# Designing a minibinder for 4'-phosphopantetheinyl transferase

The target is 4'-phosphopantetheinyl transferase from Actinomycetes.

Target sequence: MIRRVLPPGVEVAERTGPPLPAPLHPSEEAGVADAVPARRAEYAAVRECARTALRRLGLGDAAVPAGPDRAPMWPAGIVGSMTHVDGYRAAAVGRVDAWVGIGIDAEVHAPLPPGVATLVLSQDERSALARTRPGLCLDRVLFSAKESVYKVWYPVTRSWLGFEDVDVRLGDGSFVARLGRPGLGTDVLHGRWAVGDGLVVTAIALARDVSATP

Starting binder: MSKIEEFKEALKKADTKKDVLKILDEFADSPEDALIKWAYGRSVPVALLYAINPEEAKKEKKELLDKIEKAENS

Folding the sequences together gives this model.
Amino acid sequence: MIRRVLPPGVEVAERTGPPLPAPLHPSEEAGVADAVPARRAEYAAVRECARTALRRLGLGDAAVPAGPDRAPMWPAGIVGSMTHVDGYRAAAVGRVDAWVGIGIDAEVHAPLPPGVATLVLSQDERSALARTRPGLCLDRVLFSAKESVYKVWYPVTRSWLGFEDVDVRLGDGSFVARLGRPGLGTDVLHGRWAVGDGLVVTAIALARDVSATP
Amino acid sequence: MSKIEEFKEALKKADTKKDVLKILDEFADSPEDALIKWAYGRSVPVALLYAINPEEAKKEKKELLDKIEKAENS
């Protein structure tokens, strides 16, 4: 799923089914010391995906502990993102010399509850989705796209970004997100989306501007 | 009590960065529940703000709680 929506040069691992037991690095244990069993199980399973993706990038068996803000601490020189939903988890990683940030999100493919749609979608975005598409919950796709935007935004800025700060326009398997707040070095992000197997997936890989490198 | 009500009650009682982060550690995420997913993710900035400016963090927490209730009643 997520592999289809990420560019070459981003390494991806994903798994369906229940969370399987997986070992944690000692530095990762602190992030789940007080976690309920379900959270611990998924935490370990998604980190096994992260290790698989890091191996494909050539980094061996690296730890990805949770930081003081619960965001993942990727190895030096790496950006990445992890996501899960019941029965699915994925990790995507890339090198900082190629990527400013990577954001991924997986959702159940179902309509948003009306209260959540009001919270997440602007009137303009709701109007743009007015066309009927049998079998597609485009409101959920938009929500997932904004979650992927935040996953790029937050590691760089360490600040708030509300749904009202992001305007998303969907294409056929693509989206453009316009940011109403500065801090990322761009006000436009490009992403991709897909629906299949009862899931929505979205992804952003923000390429580094090599012209800005000293 | 529903998961979102449990989350709201825990968040109302939180007064420090540690309190909010404990909610995030102990409260199982529910990625299928879009409101909980949103609220969980937006509690991280509130937690960080408590360490810097507790009065502003209380304001942001109240705004978060108000948005949750608004979304529930829609």
């Amino acid at each position: 799923m997520i592999r289809r929506v990420l560019p070459p040069g981003v390494e991806v691992a994903e798994r369906t089914g229940p969370p399987l037991p997986a070992p944690l690095h000692p530095s990762e244990e602190a992030g789940v010391a007080d976690a309920v069993p379900a959270r611990r199980a998924e935490y370990a399973a998604v980190r096994e995906c992260a290790r698989t993706a890091l191996r494909r990038l050539g980094l061996g068996d690296a730890a990805v502990p949770a930081g003081p803000d619960r965001a993942p601490m990727w190895p030096a020189g790496i950006v990445g993102s992890m996501t899960h939903v019941d029965g699915y988890r994925a990790a995507a990683v890339g090198r900082v010399d190629a990527w400013v940030g990577i954001g991924i999100d997986a959702e159940v493919h179902a309509p948003l509850p009306p209260g959540v749609a009001t919270l997440v979608l602007s009137q303009d975005e709701r109007s743009a989705l007015a066309r009927t598409r049998p079998g597609l919950c485009l409101d959920r796709v938009l929500f997932s796209a904004k979650e992927s935007v935040y996953k790029v935004w937050y590691p760089v800025t360490r600040s708030w970004l509300g749904f009202e700060d992001v305007d998303v326009r969907l294409g056929d398997g693509s989206f453009v997100a316009r940011l109403g707040r500065p801090g990322l070095g761009t006000d436009v992000l490009h992403g991709r989306w897909a629906v299949g197997d009862g899931l929505v997936v979205t992804a952003i890989a923000l390429a580094r501007d090599v012209s800005a490198t000293p | 009590m529903s998961k979102i009500e449990e989350f709201k009650e825990a968040l109302k009682k939180a007064d420090t960065k540690k309190d909010v982060l404990k909610i995030l550690d102990e409260f199982a995420d529910s990625p299928e529940d879009a409101l909980i997913k949103w609220a969980y993710g937006r509690s991280v900035p509130v937690a960080l703000l408590y360490a810097i400016n507790p009065e502003e963090a209380k304001k942001e927490k109240k705004e978060l709680l108000d948005k949750i209730e608004k979304a529930e009643n829609s």

Every structure and binding effect we discuss is a computed prediction; nothing has been measured.

## The binder's helix 2 and adjoining loop

We begin with L21W, replacing a binder leucine that rests against the target's Arg70. The modelled interaction is essentially unchanged, so the parent sequence stays. The tryptophan lies against the target's Asp69 instead, apparently an even trade.

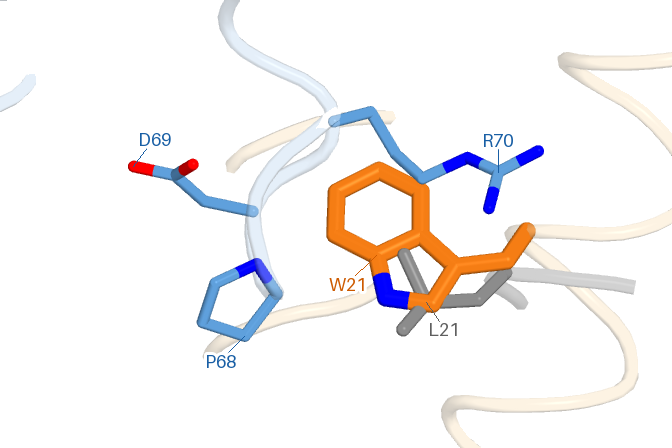
L21W near the target's Pro68, Asp69 and Arg70, with the old side chain gray, the new one orange and target residues blue. These views use one predicted model apiece and draw its polar contacts as dashes; the text goes by what most predictions agree on, which may be fewer bonds.

Next we combine L21I, D29K and S74Y. Besides Leu21 on Arg70, these replace Asp29, which grazes the target's His84, and Ser74, which grazes its Pro114 and Gly115. The modelled interaction gets weaker. Ile21 keeps Arg70, Tyr74 covers the target's Pro114, Gly115 and Thr118, and Lys29 meets its Arg39. That pairing of positive charges may be the cost.

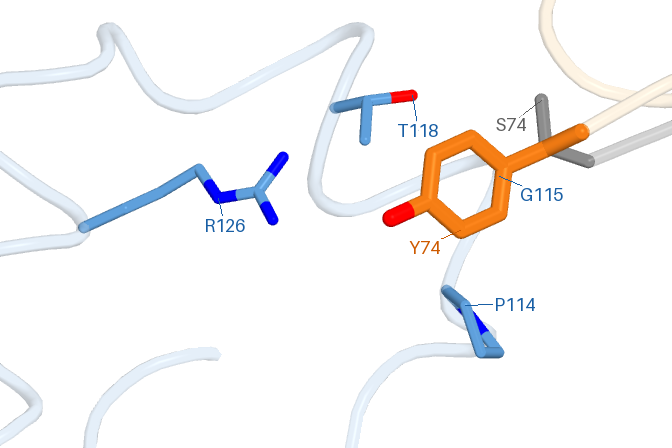
S74Y beside the target's Pro114, Gly115, Thr118 and Arg126.

Now take P31S with L35W. The binder's Pro31 sits on the target's His84 and Val85, and Leu35 on its Val116. This pair weakens the modelled interaction. Trp35 spreads onto the target's Pro113, Gly115 and Leu119, but Ser31 only brushes His84. Losing proline's rigid, nonpolar ring may outweigh the added surface.

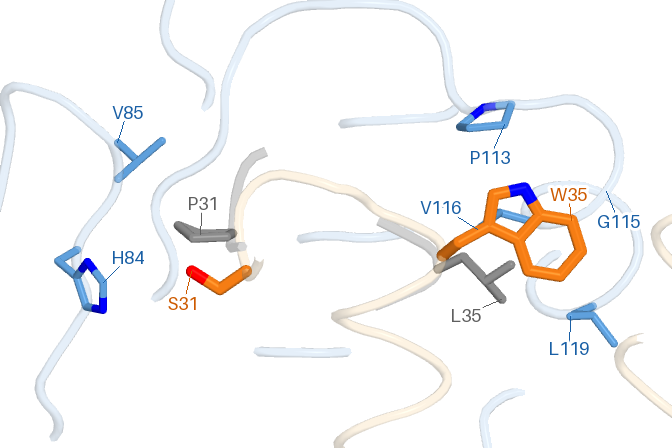
L35W and P31S with the target's His84, Val85, Val116 and Leu119.

## Along the binder's helices 3 and 4

D29P changes the loop aspartate again, this time with R42M. The binder's Arg42, in helix 3, lies against the target's Tyr150 and Trp160 and hydrogen-bonds to its Leu161 backbone. The modelled interaction comes out weaker. Pro29 makes no lasting contact, and Met42 retains only Trp160. Methionine cannot donate arginine's hydrogen bond, a plausible part of the loss.

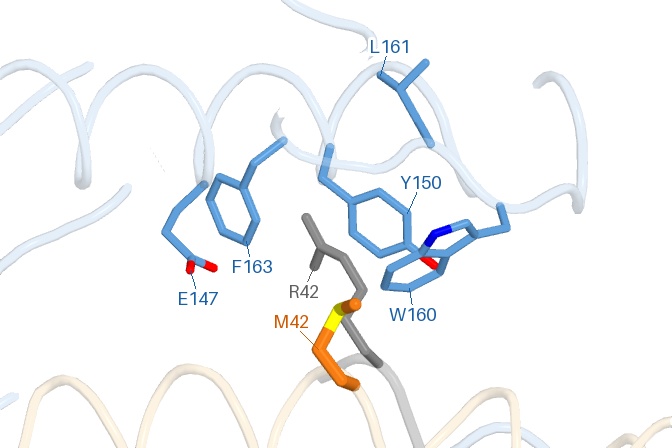
R42M near the target's Tyr150, Trp160 and Leu161.

A71I and S74A alter the binder's tail, where Ala71 of helix 4 nestles against the target's Gly115 and Leu119, and Ser74 skims the surface. The modelled interaction gets much weaker, and the binder can no longer be placed reliably. Branched isoleucine may not fit so close to the target's helix, though the substitutions are not separated.

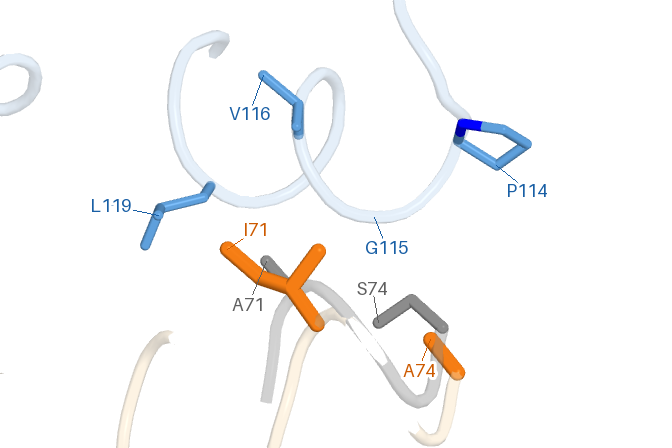
A71I and S74A beside the target's Pro114, Gly115, Val116 and Leu119.

Consider D25R with A34M. The binder's Asp25 forms salt bridges with the target's Arg39 and Arg70, while Ala34 touches its Val116 and Phe143. We get a far weaker modelled interaction, with no trustworthy arrangement to inspect. Reversing the charge probably turns attraction into repulsion, and methionine may also crowd its site.

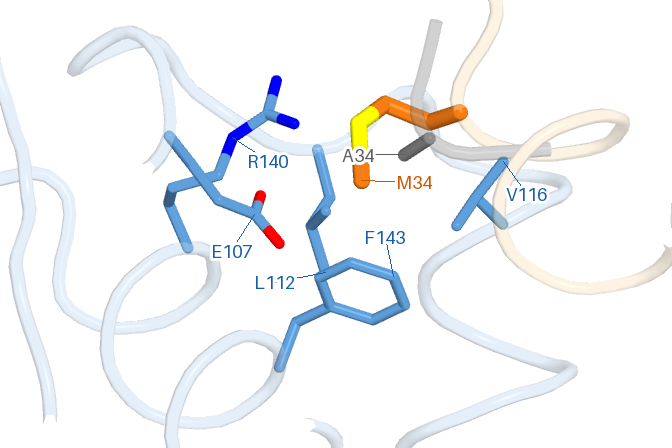
A34M among the target's Leu112, Val116, Arg140 and Phe143.

V44M replaces a helix 3 valine that hardly reaches the target's Asp69 and Tyr154. The modelled interaction gets stronger, and this mutant becomes the parent sequence. Met44 extends to the target's Arg70, suggesting that a longer, flexible side chain spans a gap valine leaves open.

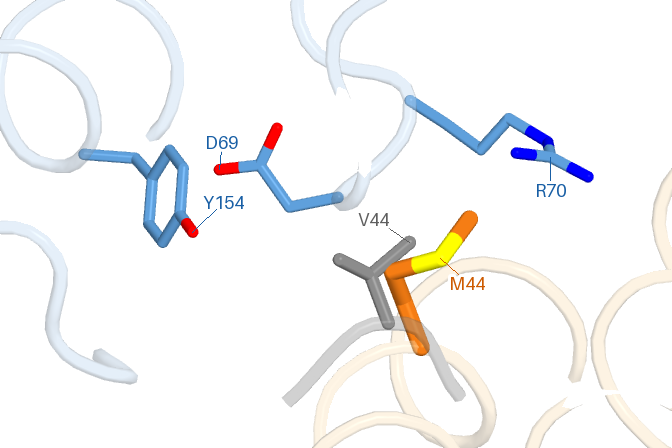
V44M with the target's Asp69, Arg70 and Tyr154.

## Around the target's Arg39 and Arg70

We pair L21E with A28Q, changing the leucine on Arg70 and a loop alanine just within reach of the target's Arg39 and His84. The result is a weaker modelled interaction. Gln28 meets Arg39, but Glu21 scarcely touches Arg70. An opposite charge nearby does not guarantee a salt bridge, and leucine's packing may be missed.

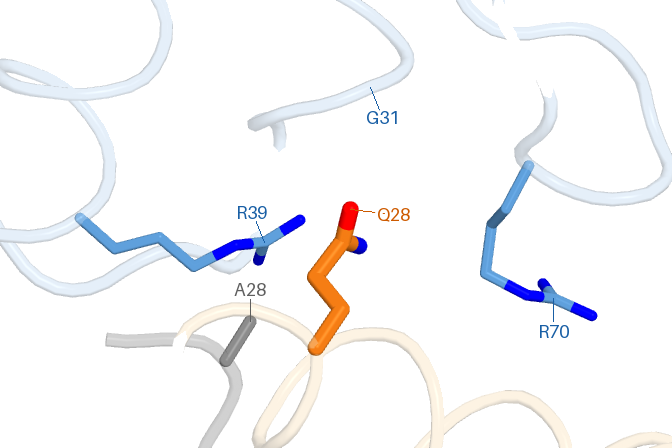
A28Q near the target's Gly31, Arg39 and Arg70.

Then come D29F and P45L. In the current parent sequence, Asp29 leans on the target's Arg39, and Pro45 on its Trp160. Together they strengthen the modelled interaction, and both carry forward. Phe29 settles among the target's Arg39, Glu42, Tyr43 and His84, a broad surface that plausibly suits an aromatic ring. Leu45 keeps Trp160 and may steady helix 3, while the binder's Arg42 gains a salt bridge to the target's Glu164.

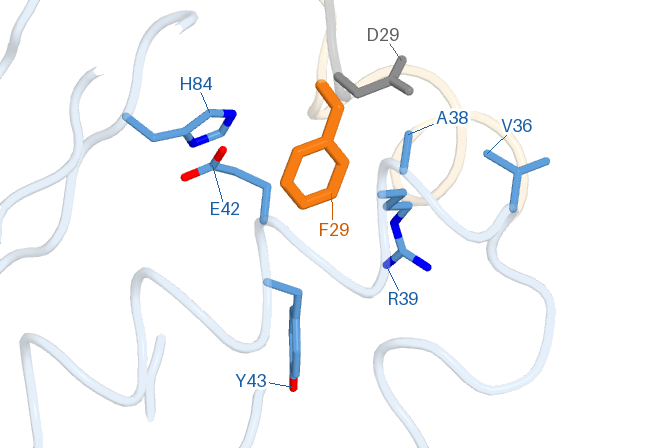
D29F with the target's Arg39, Glu42, Tyr43 and His84.

Next are E32N and L48Y. The binder's Glu32 touches the target's Val85 and hydrogen-bonds to the backbone of its Asp86, despite their like charges; Leu48 skims the target's Asp69 and Tyr154. The modelled interaction holds steady, and we keep neither. Asn32 contacts the target's Val85 and Val108 without that hydrogen bond, while Tyr48 reaches its Arg158. Gains and losses may cancel.

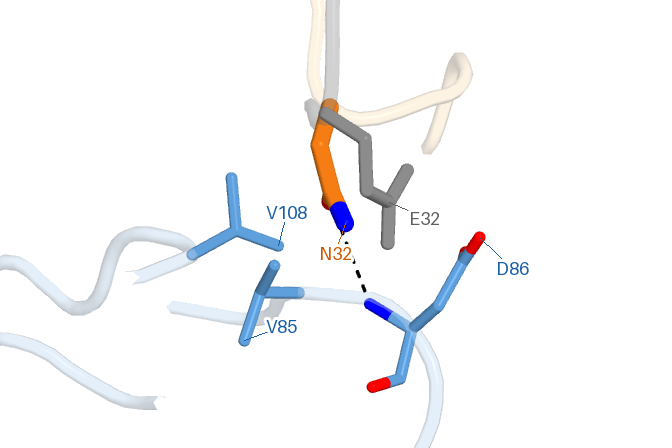
E32N beside the target's Val85, Asp86 and Val108.

L21R, alone, replaces the leucine lying on Arg70. The modelled interaction becomes much weaker. Arg21 hydrogen-bonds to the target's Pro68 backbone but leaves Arg70, and the binder's Ala34 and Lys37 lose some packing. Tryptophan also leaves Arg70 without harm, so the likelier problem is positive charge beside the target's arginine.

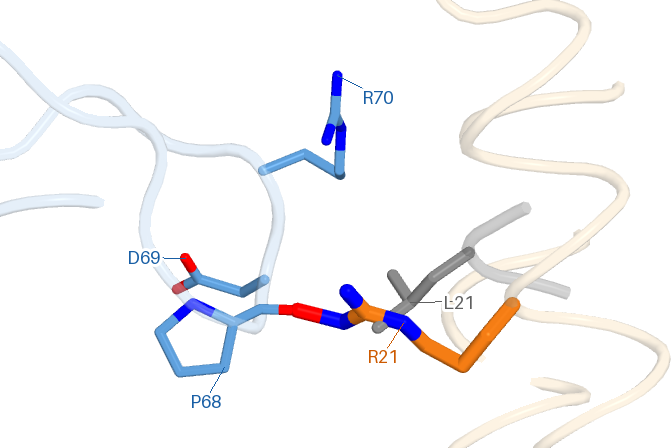
L21R near the target's Pro68, Asp69 and Arg70.

Now we try A28P with A34V; the binder's Ala28 brushes the target's His84, and Ala34 rests on its Val116. The modelled interaction weakens sharply. Val34 reaches the target's Leu112, Val116, Arg140 and Phe143, but Pro28 has no stable partner, and the binder's Phe29 loses Arg39 and Glu42. Proline may be distorting the loop that positions this ring.

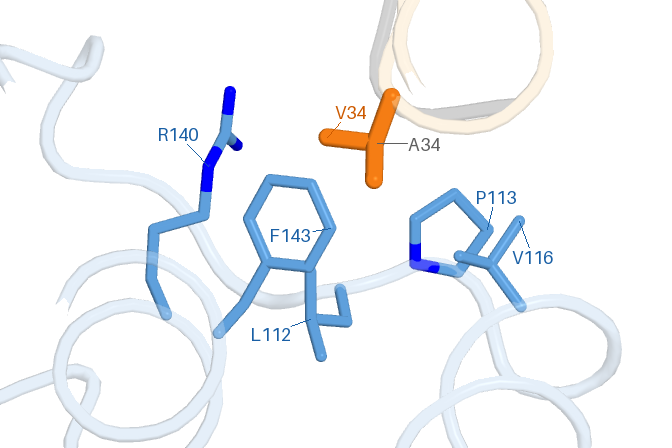
A34V among the target's Leu112, Val116, Arg140 and Phe143.

## Around the target's Tyr154, Trp160 and Phe143

L48Y returns, now with E63R. Leu48 still only skims the target's Asp69 and Tyr154, and Glu63, in helix 4, has no consistent contact. The modelled interaction grows stronger, giving a new parent sequence with both substitutions. Tyr48 again meets the target's Arg158, and Arg63 lies on its Trp160, despite the target's Arg181 nearby. Each pairs an arginine with an aromatic ring, often a favorable match, but we cannot divide the credit.

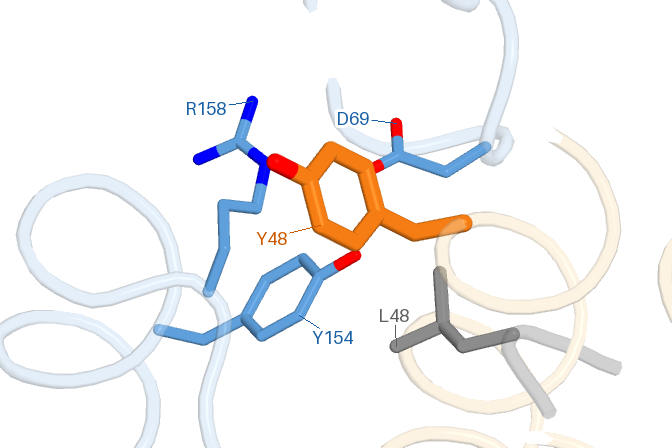
L48Y with the target's Asp69, Tyr154 and Arg158.

D25M, F29Y and L35N come together. The binder's Asp25 bridges to Arg70, Phe29 occupies the patch around Tyr43, and Leu35 lightly touches the target's Val116 and Leu119. The modelled interaction is far weaker, with no dependable placement. Removing the salt bridge is one suspect, but the added hydroxyl at 29 or a polar group at 35 could also matter.

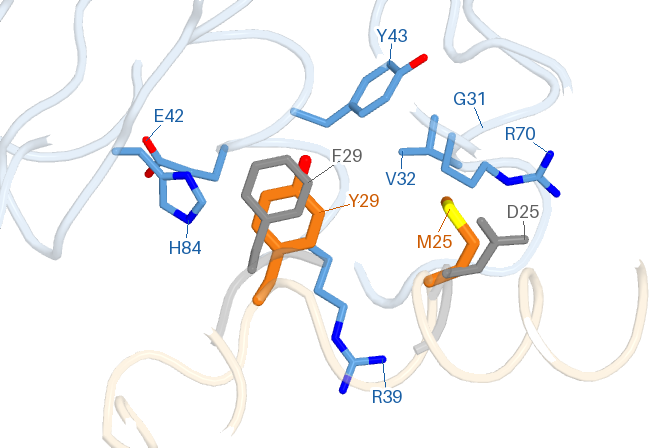
F29Y and D25M, overlaid on the earlier design's pose, near the target's Arg39, Tyr43, Arg70 and His84.

Now consider A34P, M44Q and Y48L. Ala34 touches the target's Phe143, Met44 lies on its Ala71 and Tyr154, and Tyr48 on its Arg158. Here the modelled interaction gets weaker. Pro34 adds the target's Leu112, Pro113 and Val116, Gln44 trades Ala71 for Asp69, and Leu48 still reaches Arg158. These contacts offer no clear explanation.

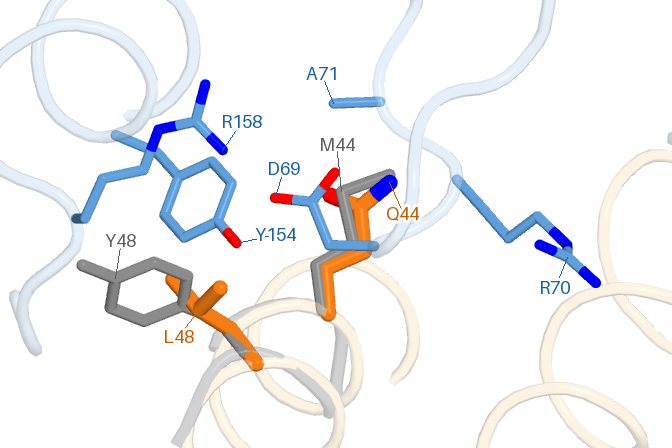
M44Q and Y48L with the target's Asp69, Ala71, Tyr154 and Arg158.

We turn to A34V, W38F and E60N. Ala34 sits on Phe143, Trp38 contacts the target's Leu119, Trp160 and Phe163, and Glu60 grazes Trp160. The modelled interaction gets stronger, and all three are kept. Val34 touches the target's Leu112, Val116 and Phe143, Phe38 retains only Phe163, and Asn60 stays marginal. The binder's Leu64 now reaches Trp160, so the smaller ring may let the helices settle differently. Valine's presence here also supports suspecting Pro28 in the earlier pairing.

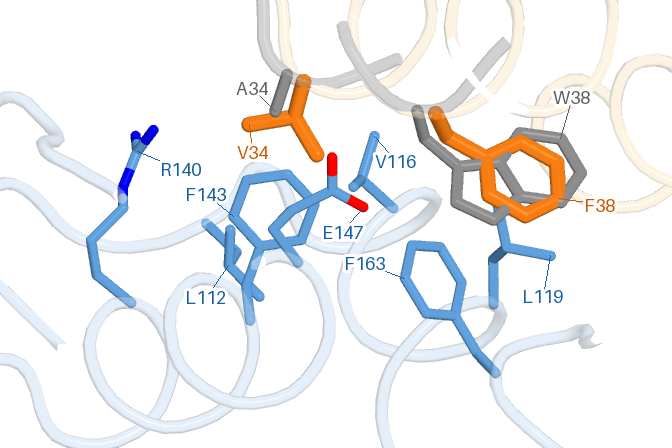
W38F and A34V among the target's Leu112, Val116, Phe143 and Phe163.

## What the target wants

That last mutant is the best overall, with a confidently modelled interface and a much stronger predicted interaction than at the start. It carries D29F, A34V, W38F, V44M, P45L, L48Y, E60N and E63R.

Final binder: MSKIEEFKEALKKADTKKDVLKILDEFAFSPEDVLIKFAYGRSMLVAYLYAINPEEAKKNKKRLLDKIEKAENS

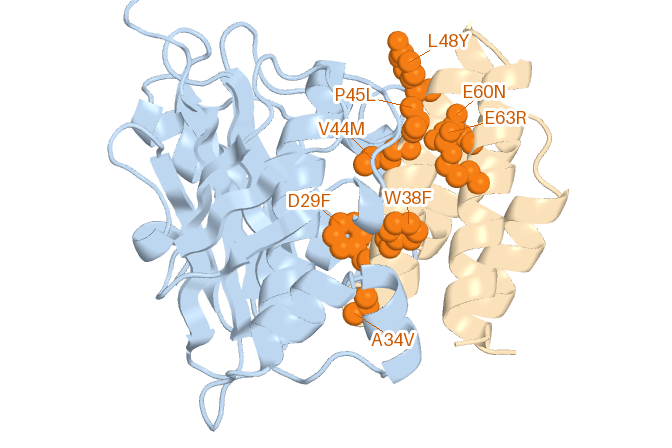
The final complex, with the target pale blue, the binder pale orange and side chains that differ from the start as orange spheres.

The predictions favor nonpolar packing anchored by well-placed charges. On the binder, that means leucine or tryptophan at 21, aspartate at 25 facing the target's Arg70, and phenylalanine at 29 against its Tyr43 and His84, with Pro31 alongside.

In helix 3, they favor compact Val34 and Phe38 against the target's hydrophobic residues, Met44 and Leu45 around its Tyr154, and Tyr48 on its Arg158. The binder's Lys37, never varied, bridges to the target's Asp105 and Glu107. Binder Arg42 bridges to the target's Glu147 and joins Leu45 and Arg63 around its Trp160.

The clearest thing to avoid is arginine at binder position 21. With less certainty, because the substitutions come in groups, the predictions discourage positive charge at 25 or 29, proline at 28, bulk at 71, and losing Asp25, Pro31 or Arg42.